The target here is PhnB, a putative bacterial member of the glyoxalase superfamily, and the binder is a 93-residue minibinder.

Target sequence: MTRTVFALARYEDPAKAIEFLAAAFGFTAHEVSKDDSGAVVHAELLVGDDMIMIGKGQPGGPGIYVAVDDPDAHHDHAKAAGATITMELVDQSYGSREYGCADIEGNTWFFGTYRP

Starting binder: GKELTVTFKKLDDDGQYVAKAKYGDDYIINMLIRRNEDGDGNSYRFSVSAYDYNTSKVKWYVFDKPISSSASDDEIEEVAEEVIDEVIEDLEN

A model of the two together, with the target as the first chain:
């Protein structure tokens, strides 16, 4: 019910990143906060039953793993939307079919079937 | 009936567009539209995600539509609305 840990991804242009993450990865904006100039500085995106936070800042944090039901379809959709594939679809020895990619600002993501 | 709200926006000067649709309280549909550069440039790829608020699951669609490289923004929007209708029909069946 109550979550304690939340991933935070930073972007130089959070507004554009939110649009990309929604269309490419299937995330859905829940809350979006702007500063006095109208620039997006924070957002909360729904990811299945979970949530990630988006902040303004330099990209390049740790990679984020997201469990998905159909990594092959997710891969094709993300690639079509402009993600750069950095790890091709593979069946990992620990029982996950997954792939890795970089988004439009170079943040690293992994999508796979494994759920710990 | 459910209400359908659609927004459409040109994302950049390179011919990328986004569309969003809220369908009742059940789905939010996000779409990224990009011209295909691998062929003759006369098709666009519509990359669609539909988030289901009731199940927290996402359904995915990719459409390649024949659209002239000289198409206007309005022509792209019309096709985007058709794609949204196709997605909604699939979600309801």
């Amino acid at each position: 019910m109550t979550r304690t840990v939340f991933a935070l991804a930073r972007y130089e242009d959070p507004a554009k990143a939110i649009e990309f993450l929604a269309a490419a990865f299937g995330f859905t904006a829940h809350e979006v906060s702007k500063d006095d100039s109208g620039a997006v500085v924070h957002a909360e995106l729904l990811v299945g039953d979970d949530m990630i936070m988006i902040g303004k800042g330099q990209p390049g944090g740790p990679g984020i793993y997201v469990a998905v039901d159909d990594p092959d379809a997710h891969h094709d959709h993300a690639k079509a939307a402009g993600a750069t594939i950095t790890m091709e679809l593979v069946d990992q020895s620990y029982g996950s079919r997954e792939y890795g990619c970089a988004d439009i600002e170079g943040n690293t993501w992994f999508f796979g079937t494994y759920r710990p | 009936g459910k209400e359908l709200t659609v927004t459409f926006k040109k994302l950049d000067d390179d011919g990328q567009y986004v569309a969003k649709a809220k369908y009742g309280d059940d789905y939010i549909i996000n779409m990224l539209i990009r011209r295909n550069e691998d062929g003759d440039g006369n098709s666009y790829r519509f990359s669609v995600s539909a988030y289901d608020y009731n199940t927290s699951k996402v359904k995915w669609y990719v459409f390649d539509k024949p659209i002239s490289s000289s198409a206007s923004d309005d022509e792209i929007e019309e096709v985007a609305e058709e794609v949204i209708d196709e997605v909604i029909e699939d979600l309801e069946n």

The starting design laid strands 3, 4 and 5 of its sheet against the target. On strand 3, binder I28 sat on target T28, N30 on A22 and L32 on A81, while R34 hydrogen-bonded to the backbone of A80 and A81. On strand 4, S49 bonded to the backbone of A22, and Y51 covered T28 and L46 and bonded to the backbone of G48. On strand 5, S56 met G48 and D49, K57 formed a salt bridge with D69, V58 touched G26, and W60 lay over A24, F25, G26, H74 and H77. All the structures are computed, and every effect reported below comes from an interface score given by a structure prediction model, not from a measurement. Each round changed the current lead, and a mutation was kept only if it improved the prediction.

The first round was K to R at position 9, on strand 1, where the lysine had no lasting contact with the target. The mutation was predicted to be neutral, so K9 stayed. In the model, R9 formed a salt bridge with target E19. The charges are opposite, as they should be, but an exposed pair like this may add little.

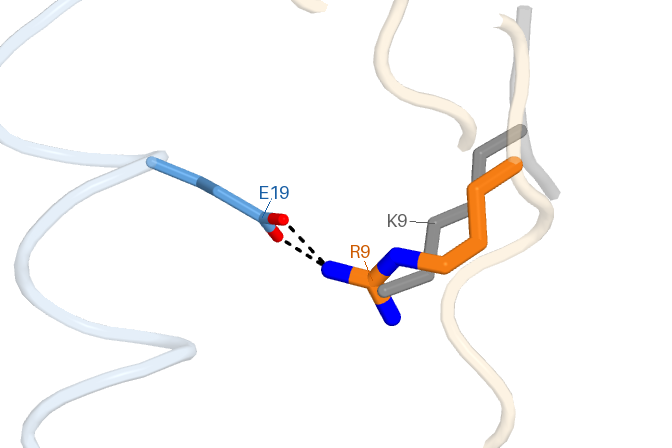
K to R at position 9, with the old side chain in gray, the new one in orange and target E19 in blue. Throughout, dashed lines are the polar contacts of just the one model drawn; the text counts only contacts that most of the models share.

Next came R to Q at position 34, on strand 3, replacing the arginine that bonded to the backbone of target A80 and A81. Predicted affinity was essentially unchanged, and R34 was kept. Q34 had only marginal contact with those two alanines. The arginine's bonds there were probably worth little to the score.

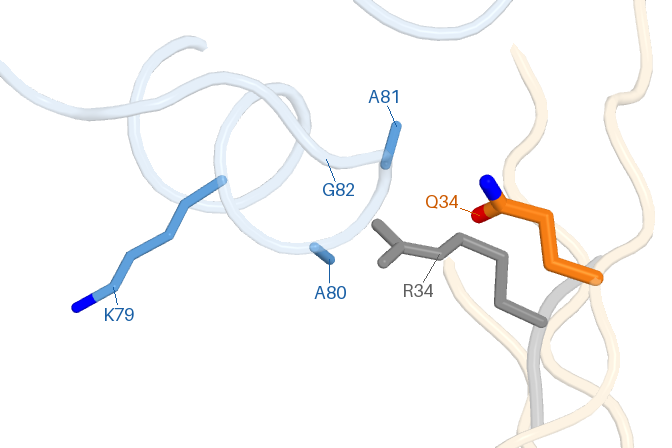
R to Q at position 34, near target K79, A80, A81 and G82.

The following round put Q in place of S at position 49, on strand 4, where the serine side chain bonded to the backbone of target A22. Predicted binding was weaker, and the serine stayed. The model did not place this variant reliably, so its contacts can't be read. Glutamine is much larger, and there may be little room for it.

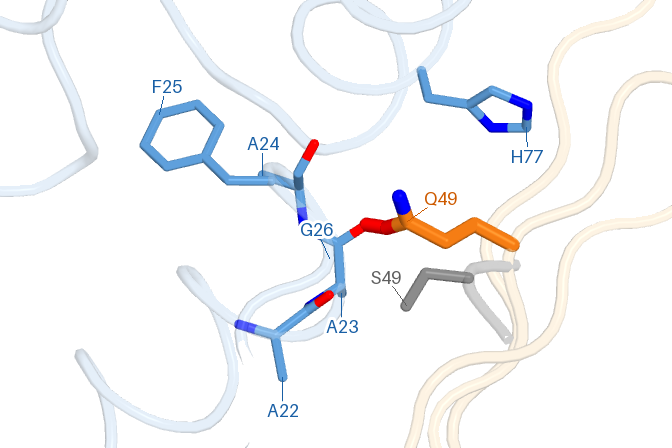
S to Q at position 49, with target A22, A23, A24, F25, G26 and H77 drawn.

Then N became V at position 30, on strand 3, where the asparagine rested on target A22. The mutation was computed to be unfavorable, and N30 remained. Again the pose was too uncertain to interpret. Valine gives up a polar side chain, which may matter, but the lead's contacts showed no hydrogen bond from N30 that would prove it.

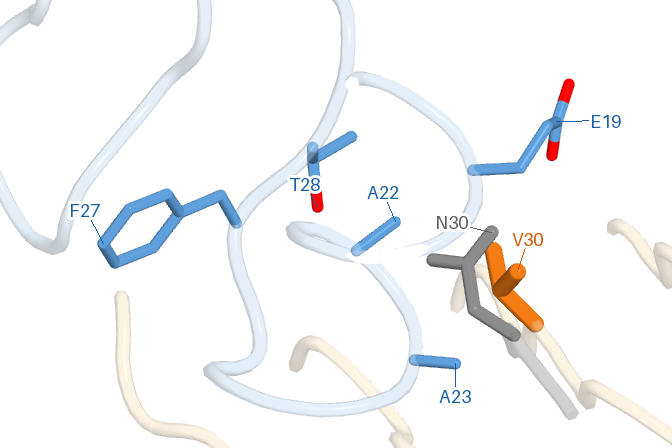
N to V at position 30, beside target E19, A22, A23, F27 and T28.

I to S at position 28 was next, also on strand 3. The isoleucine had been sitting against target T28. This variant was superior by the score and became the current lead. S28 hydrogen-bonded to T28, and binder Y53 now reached target L46. A likely reason is that a small polar side chain suits a polar threonine better than a greasy one does.

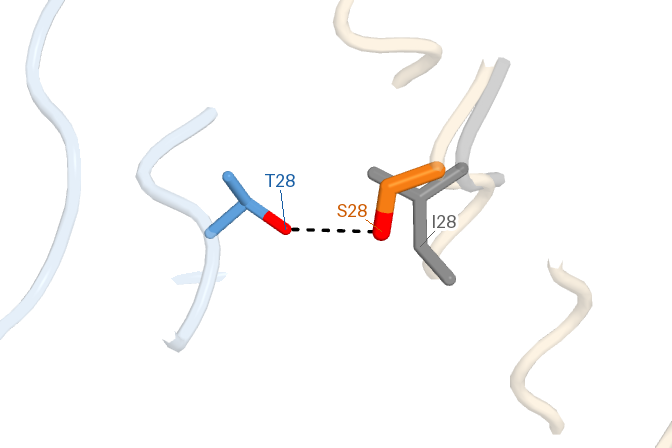
I to S at position 28, facing target T28.

With S28 in place, L was changed to E at position 32, on strand 3, where the leucine touched target A81. Predicted affinity fell, and L32 was retained. The variant had no dependable placement. Still, a negative charge is a poor match for a nonpolar alanine surface, and that probably counted against it.

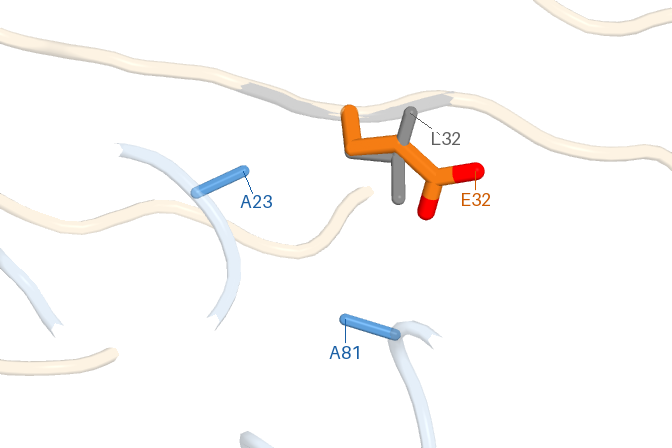
L to E at position 32, laid onto the earlier design's pose, with target A23 and A81 drawn.

The next round swapped Y for S at position 51, on strand 4. The tyrosine covered target T28, L46 and G48 and bonded to the backbone of G48. The mutation was predicted to be deleterious, so Y51 stayed. No trustworthy interface was modelled for S51. Serine is far too small to cover what the tyrosine covered, which is the simplest explanation.

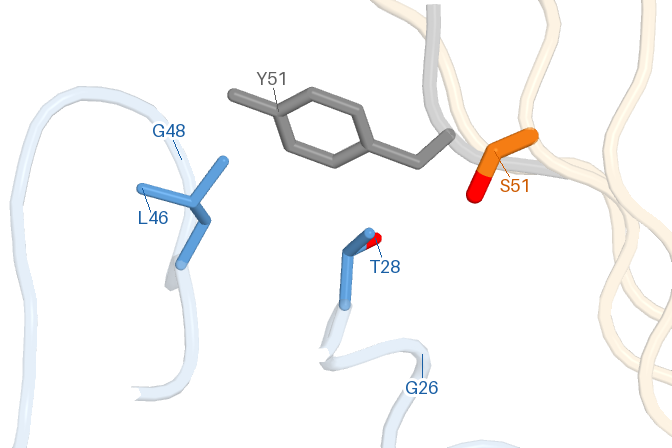
Y to S at position 51, with target G26, T28, L46 and G48 drawn.

V to A at position 62, on strand 5, altered a residue that only grazed target H77. By the score it was neither superior nor inferior, and V62 was kept. A62 grazed H77 in the same way. The bond between S28 and target T28 disappeared from this model, yet the score hardly moved. At the edge of the contact, a slightly smaller nonpolar residue seems to make little difference.

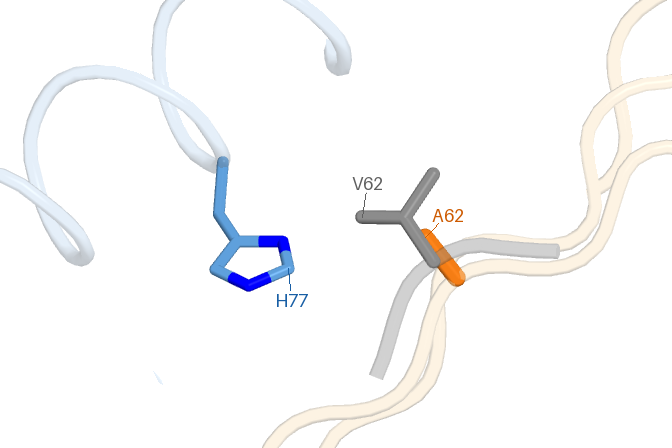
V to A at position 62, near target H77.

Position 28 came up again, this time S to E, replacing the serine bonded to target T28. Predicted binding was about as strong as before, and S28 remained. E28 lay against T28 without the hydrogen bond. Binder R45 and S47 picked up contacts with target A80 and A81, while Y53 let go of L46. These gains and losses may have roughly cancelled.

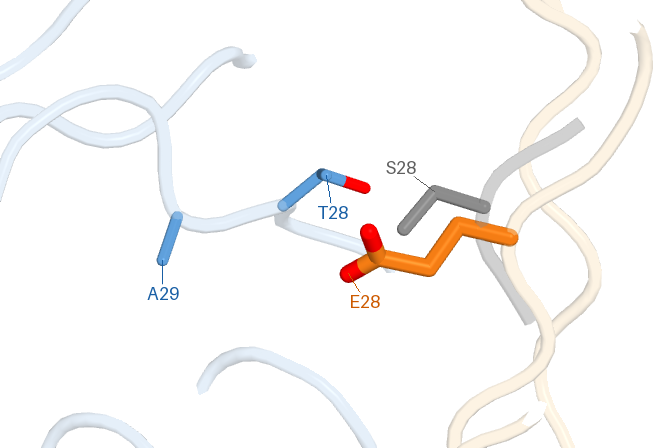
S to E at position 28, with target T28 and A29 drawn.

In the next round S became V at position 47, on strand 4, where the serine was only just within reach of target A80. Predicted binding was far stronger, and V47 joined the current lead. The valine settled against H77, A80 and A81. Nearby, the backbone of V48 bonded to H77, and S49 now touched A23. Two contacts were lost, the salt bridge from K9 to E19 and the one between W60 and A24. The likely gain is a nonpolar side chain covering a nonpolar alanine patch.

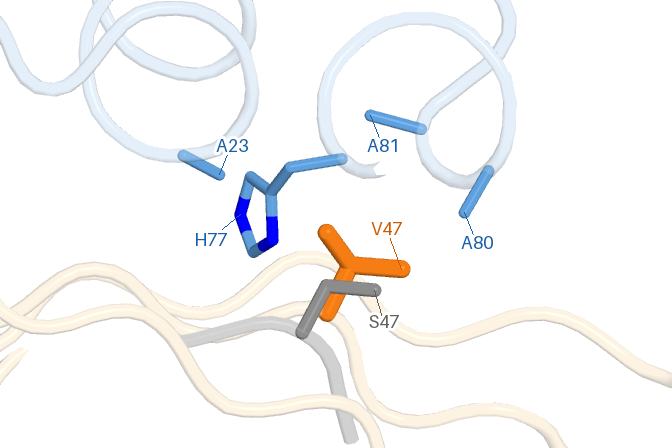
S to V at position 47, against target A23, H77, A80 and A81.

V to A at position 18, on strand 2, followed. The valine was in contact with target E19. The mutation was computed to be favorable, and A18 was carried forward. The alanine touched E19 as well, so the contact list doesn't explain the gain. One possibility is that less nonpolar bulk beside a charged glutamate is easier to accommodate.

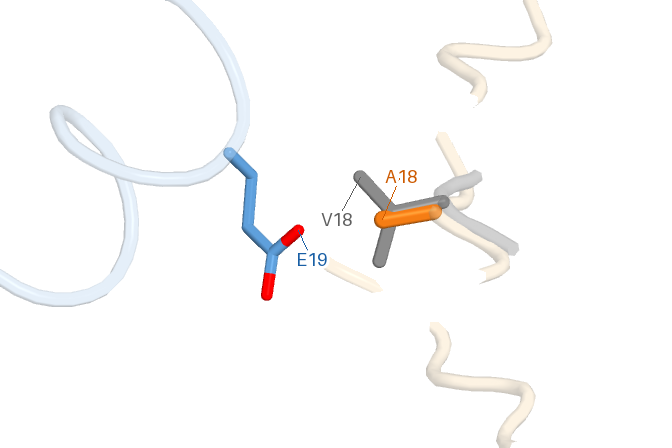
V to A at position 18, next to target E19.

Now V47, lying on target H77, A80 and A81, was changed to Q. This was far inferior by the score, and the valine stayed. Q47 did make hydrogen bonds, to the backbone of A23 and H77, and it kept touching H77, but it lost both A80 and A81. Binder L32 and R34 moved onto A81, while D12 lost its salt bridge with K16, A18 its contact with E19 and S28 its bond to T28. The new polar bonds apparently didn't make up for the lost nonpolar cover.

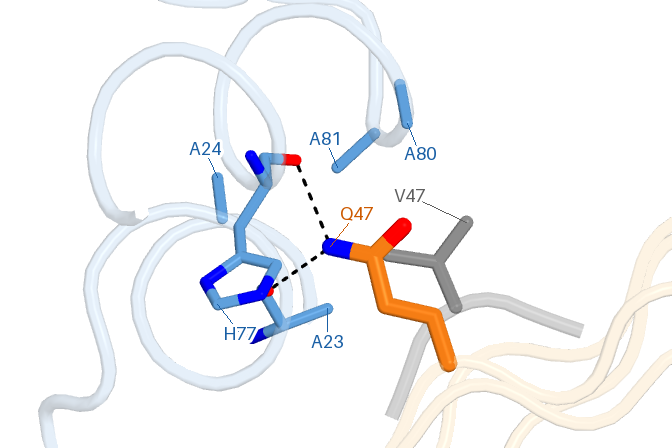
V to Q at position 47, with target A23, A24, H77, A80 and A81 drawn.

L to V at position 32 was a gentler change than the earlier glutamate. In the current lead, the leucine touched target E19, F20 and A23. Even so, predicted affinity fell sharply, and L32 was kept. V32 held on to A23 alone. Valine is the smaller of the two and probably can't fill the space next to F20.

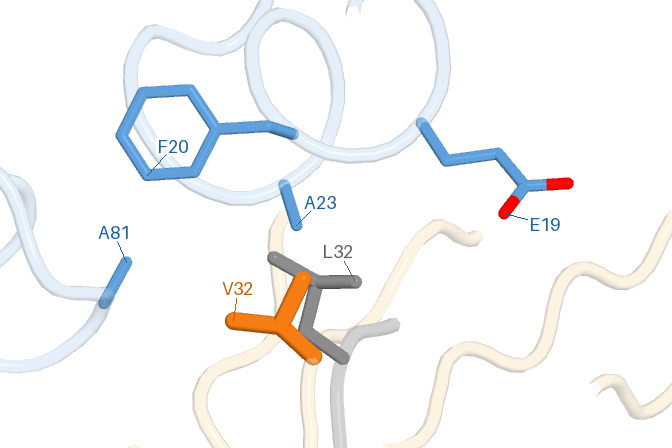
L to V at position 32, near target E19, F20, A23 and A81.

At position 60, on strand 5, W was replaced by D. The tryptophan lay over target F25, G26, H74 and H77. The mutation was predicted to be strongly deleterious, and W60 stayed. The variant's pose was not reliable enough to give contacts. Swapping a large aromatic ring for a small charged group next to F25 is a plausible cause.

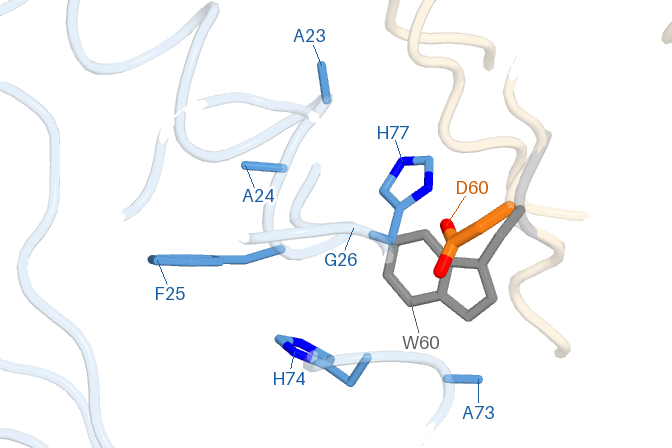
W to D at position 60, laid onto the earlier design's pose, with target A23, A24, F25, G26, A73, H74 and H77 drawn.

The same tryptophan, with the same four contacts, was then changed to F. Predicted binding was stronger, and F60 entered the current lead. The phenylalanine touched F25, A73, H74 and H77, giving up G26. Binder S49 now bonded to H77 and to the backbone of A23, though the salt bridge from D12 to K16 was lost. Phenylalanine keeps an aromatic ring in a smaller package, which may fit this spot better.

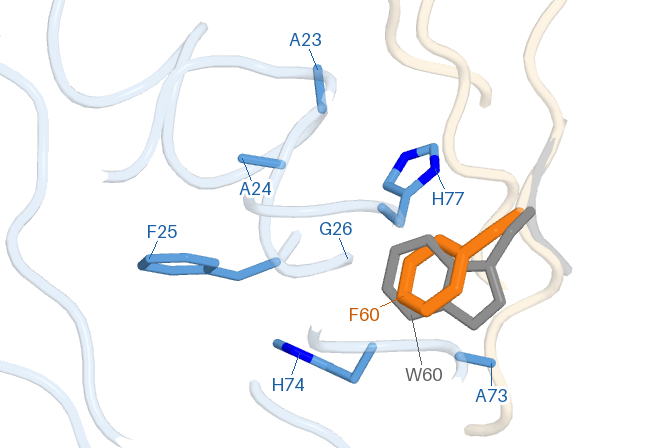
W to F at position 60, among target A23, A24, F25, G26, A73, H74 and H77.

S to Y at position 28 again replaced the serine bonded to target T28. It was computed to be highly unfavorable, so S28 remained. Y28 did lie against T28, and binder L11, D12 and K20 gained contacts with E19, K16 and E19 respectively. However, V47 lost A80, and S49 lost its bonds to A23 and H77. The bulky ring may have disturbed its neighbors, but size can't be the whole story, because the sizeable glutamate was neutral here.

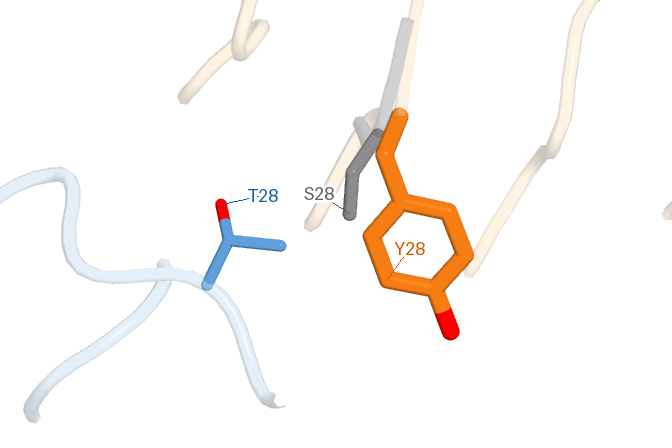
S to Y at position 28, facing target T28.

S to A at position 56, on strand 5, removed a hydroxyl from a residue touching target G48 and D49. Predicted affinity neither rose nor fell to speak of, and S56 was kept. A56 touched the same two residues. S49 lost its bonds to A23 and H77, and F60 lost A73, without a clear cost. The serine wasn't hydrogen-bonded to the target in the current lead, so its hydroxyl probably mattered little.

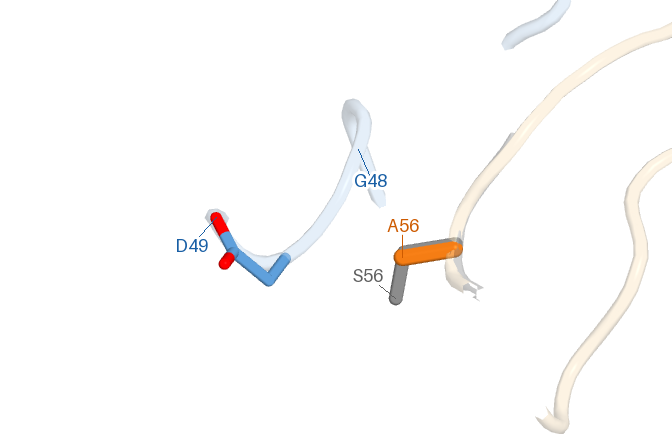
S to A at position 56, beside target G48 and D49.

Position 28 was also tried as S to T, again starting from the serine bonded to T28. The change was predicted to be neutral, and S28 held its place. T28 of the binder made only slight contact with T28 of the target, while binder N30 took up a hydrogen bond to that residue. D12 regained K16 and F60 regained G26, but V47 lost A80 and S49 its two bonds. Threonine is also small and polar, which fits the similar score.

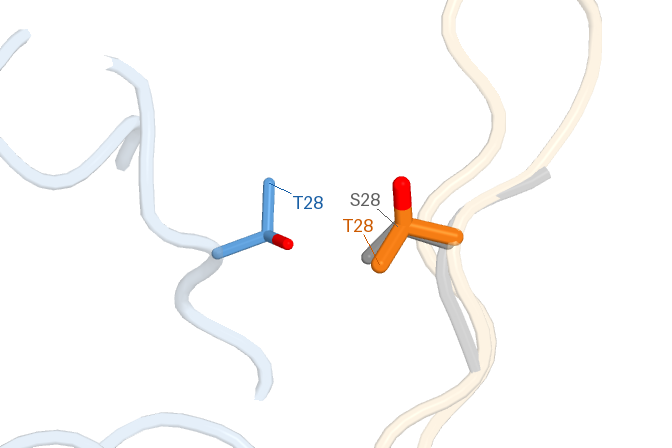
S to T at position 28, near target T28.

Finally, L became F at position 32, where the leucine touched target F20 and A23. By the score the two were level, so L32 stayed. F32 met E19 and F20 instead. D12, K20 and N30 gained contacts with K16, E19 and T28, while V47 lost A80 and S49 its bonds to A23 and H77. Both side chains are large and nonpolar, which may be why either one serves beside F20.

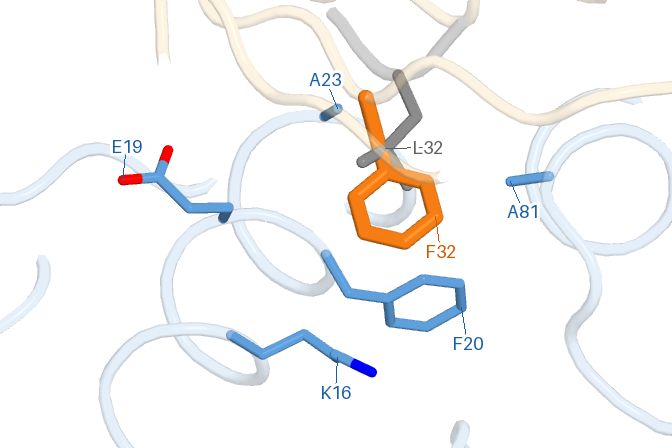
L to F at position 32, with target K16, E19, F20, A23 and A81 drawn.

The best design overall therefore carries four mutations, V18A, I28S, S47V and W60F, and its predicted binding is far stronger than the starting design's.

Final binder: GKELTVTFKKLDDDGQYAAKAKYGDDYSINMLIRRNEDGDGNSYRFVVSAYDYNTSKVKFYVFDKPISSSASDDEIEEVAEEVIDEVIEDLEN

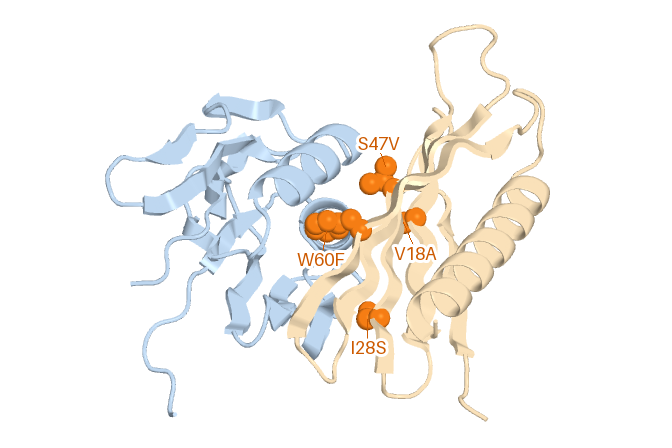
The whole final complex, with the target in pale blue, the binder in pale orange and the side chains that differ from the start as orange spheres.

So what does this target want from a binder? The predictions favor nonpolar cover at three places. Position 47 wants a compact nonpolar side chain over A80, A81 and H77: valine far outscored both serine and glutamine. Position 32 wants a large nonpolar one beside F20. Leucine and phenylalanine scored alike, while valine and glutamate lost out. Position 60 wants an aromatic ring near F25, H74 and H77, with phenylalanine ahead of tryptophan and aspartate far behind.

Y51 appears worth keeping for its reach over T28, L46 and G48, although serine was the only alternative tested. At position 28, facing target T28, small polar residues do well and glutamate is tolerated. Isoleucine scored lower and tyrosine much lower. The predictions also favor serine over glutamine at 49, asparagine over valine at 30 and alanine over valine at 18, each from a single comparison whose cause is uncertain.

Positions 9, 34, 56 and 62 looked tolerant of the one change each received, though some of those tests were made on earlier leads. K57, paired with D69, and V58, on G26, were never varied, so their importance is unknown. The things to avoid are charge or extra polarity on the nonpolar patches, side chains too short to reach F20, and a bulky ring at 28. An added hydrogen bond is no guarantee either: Q47 made two and still scored far worse.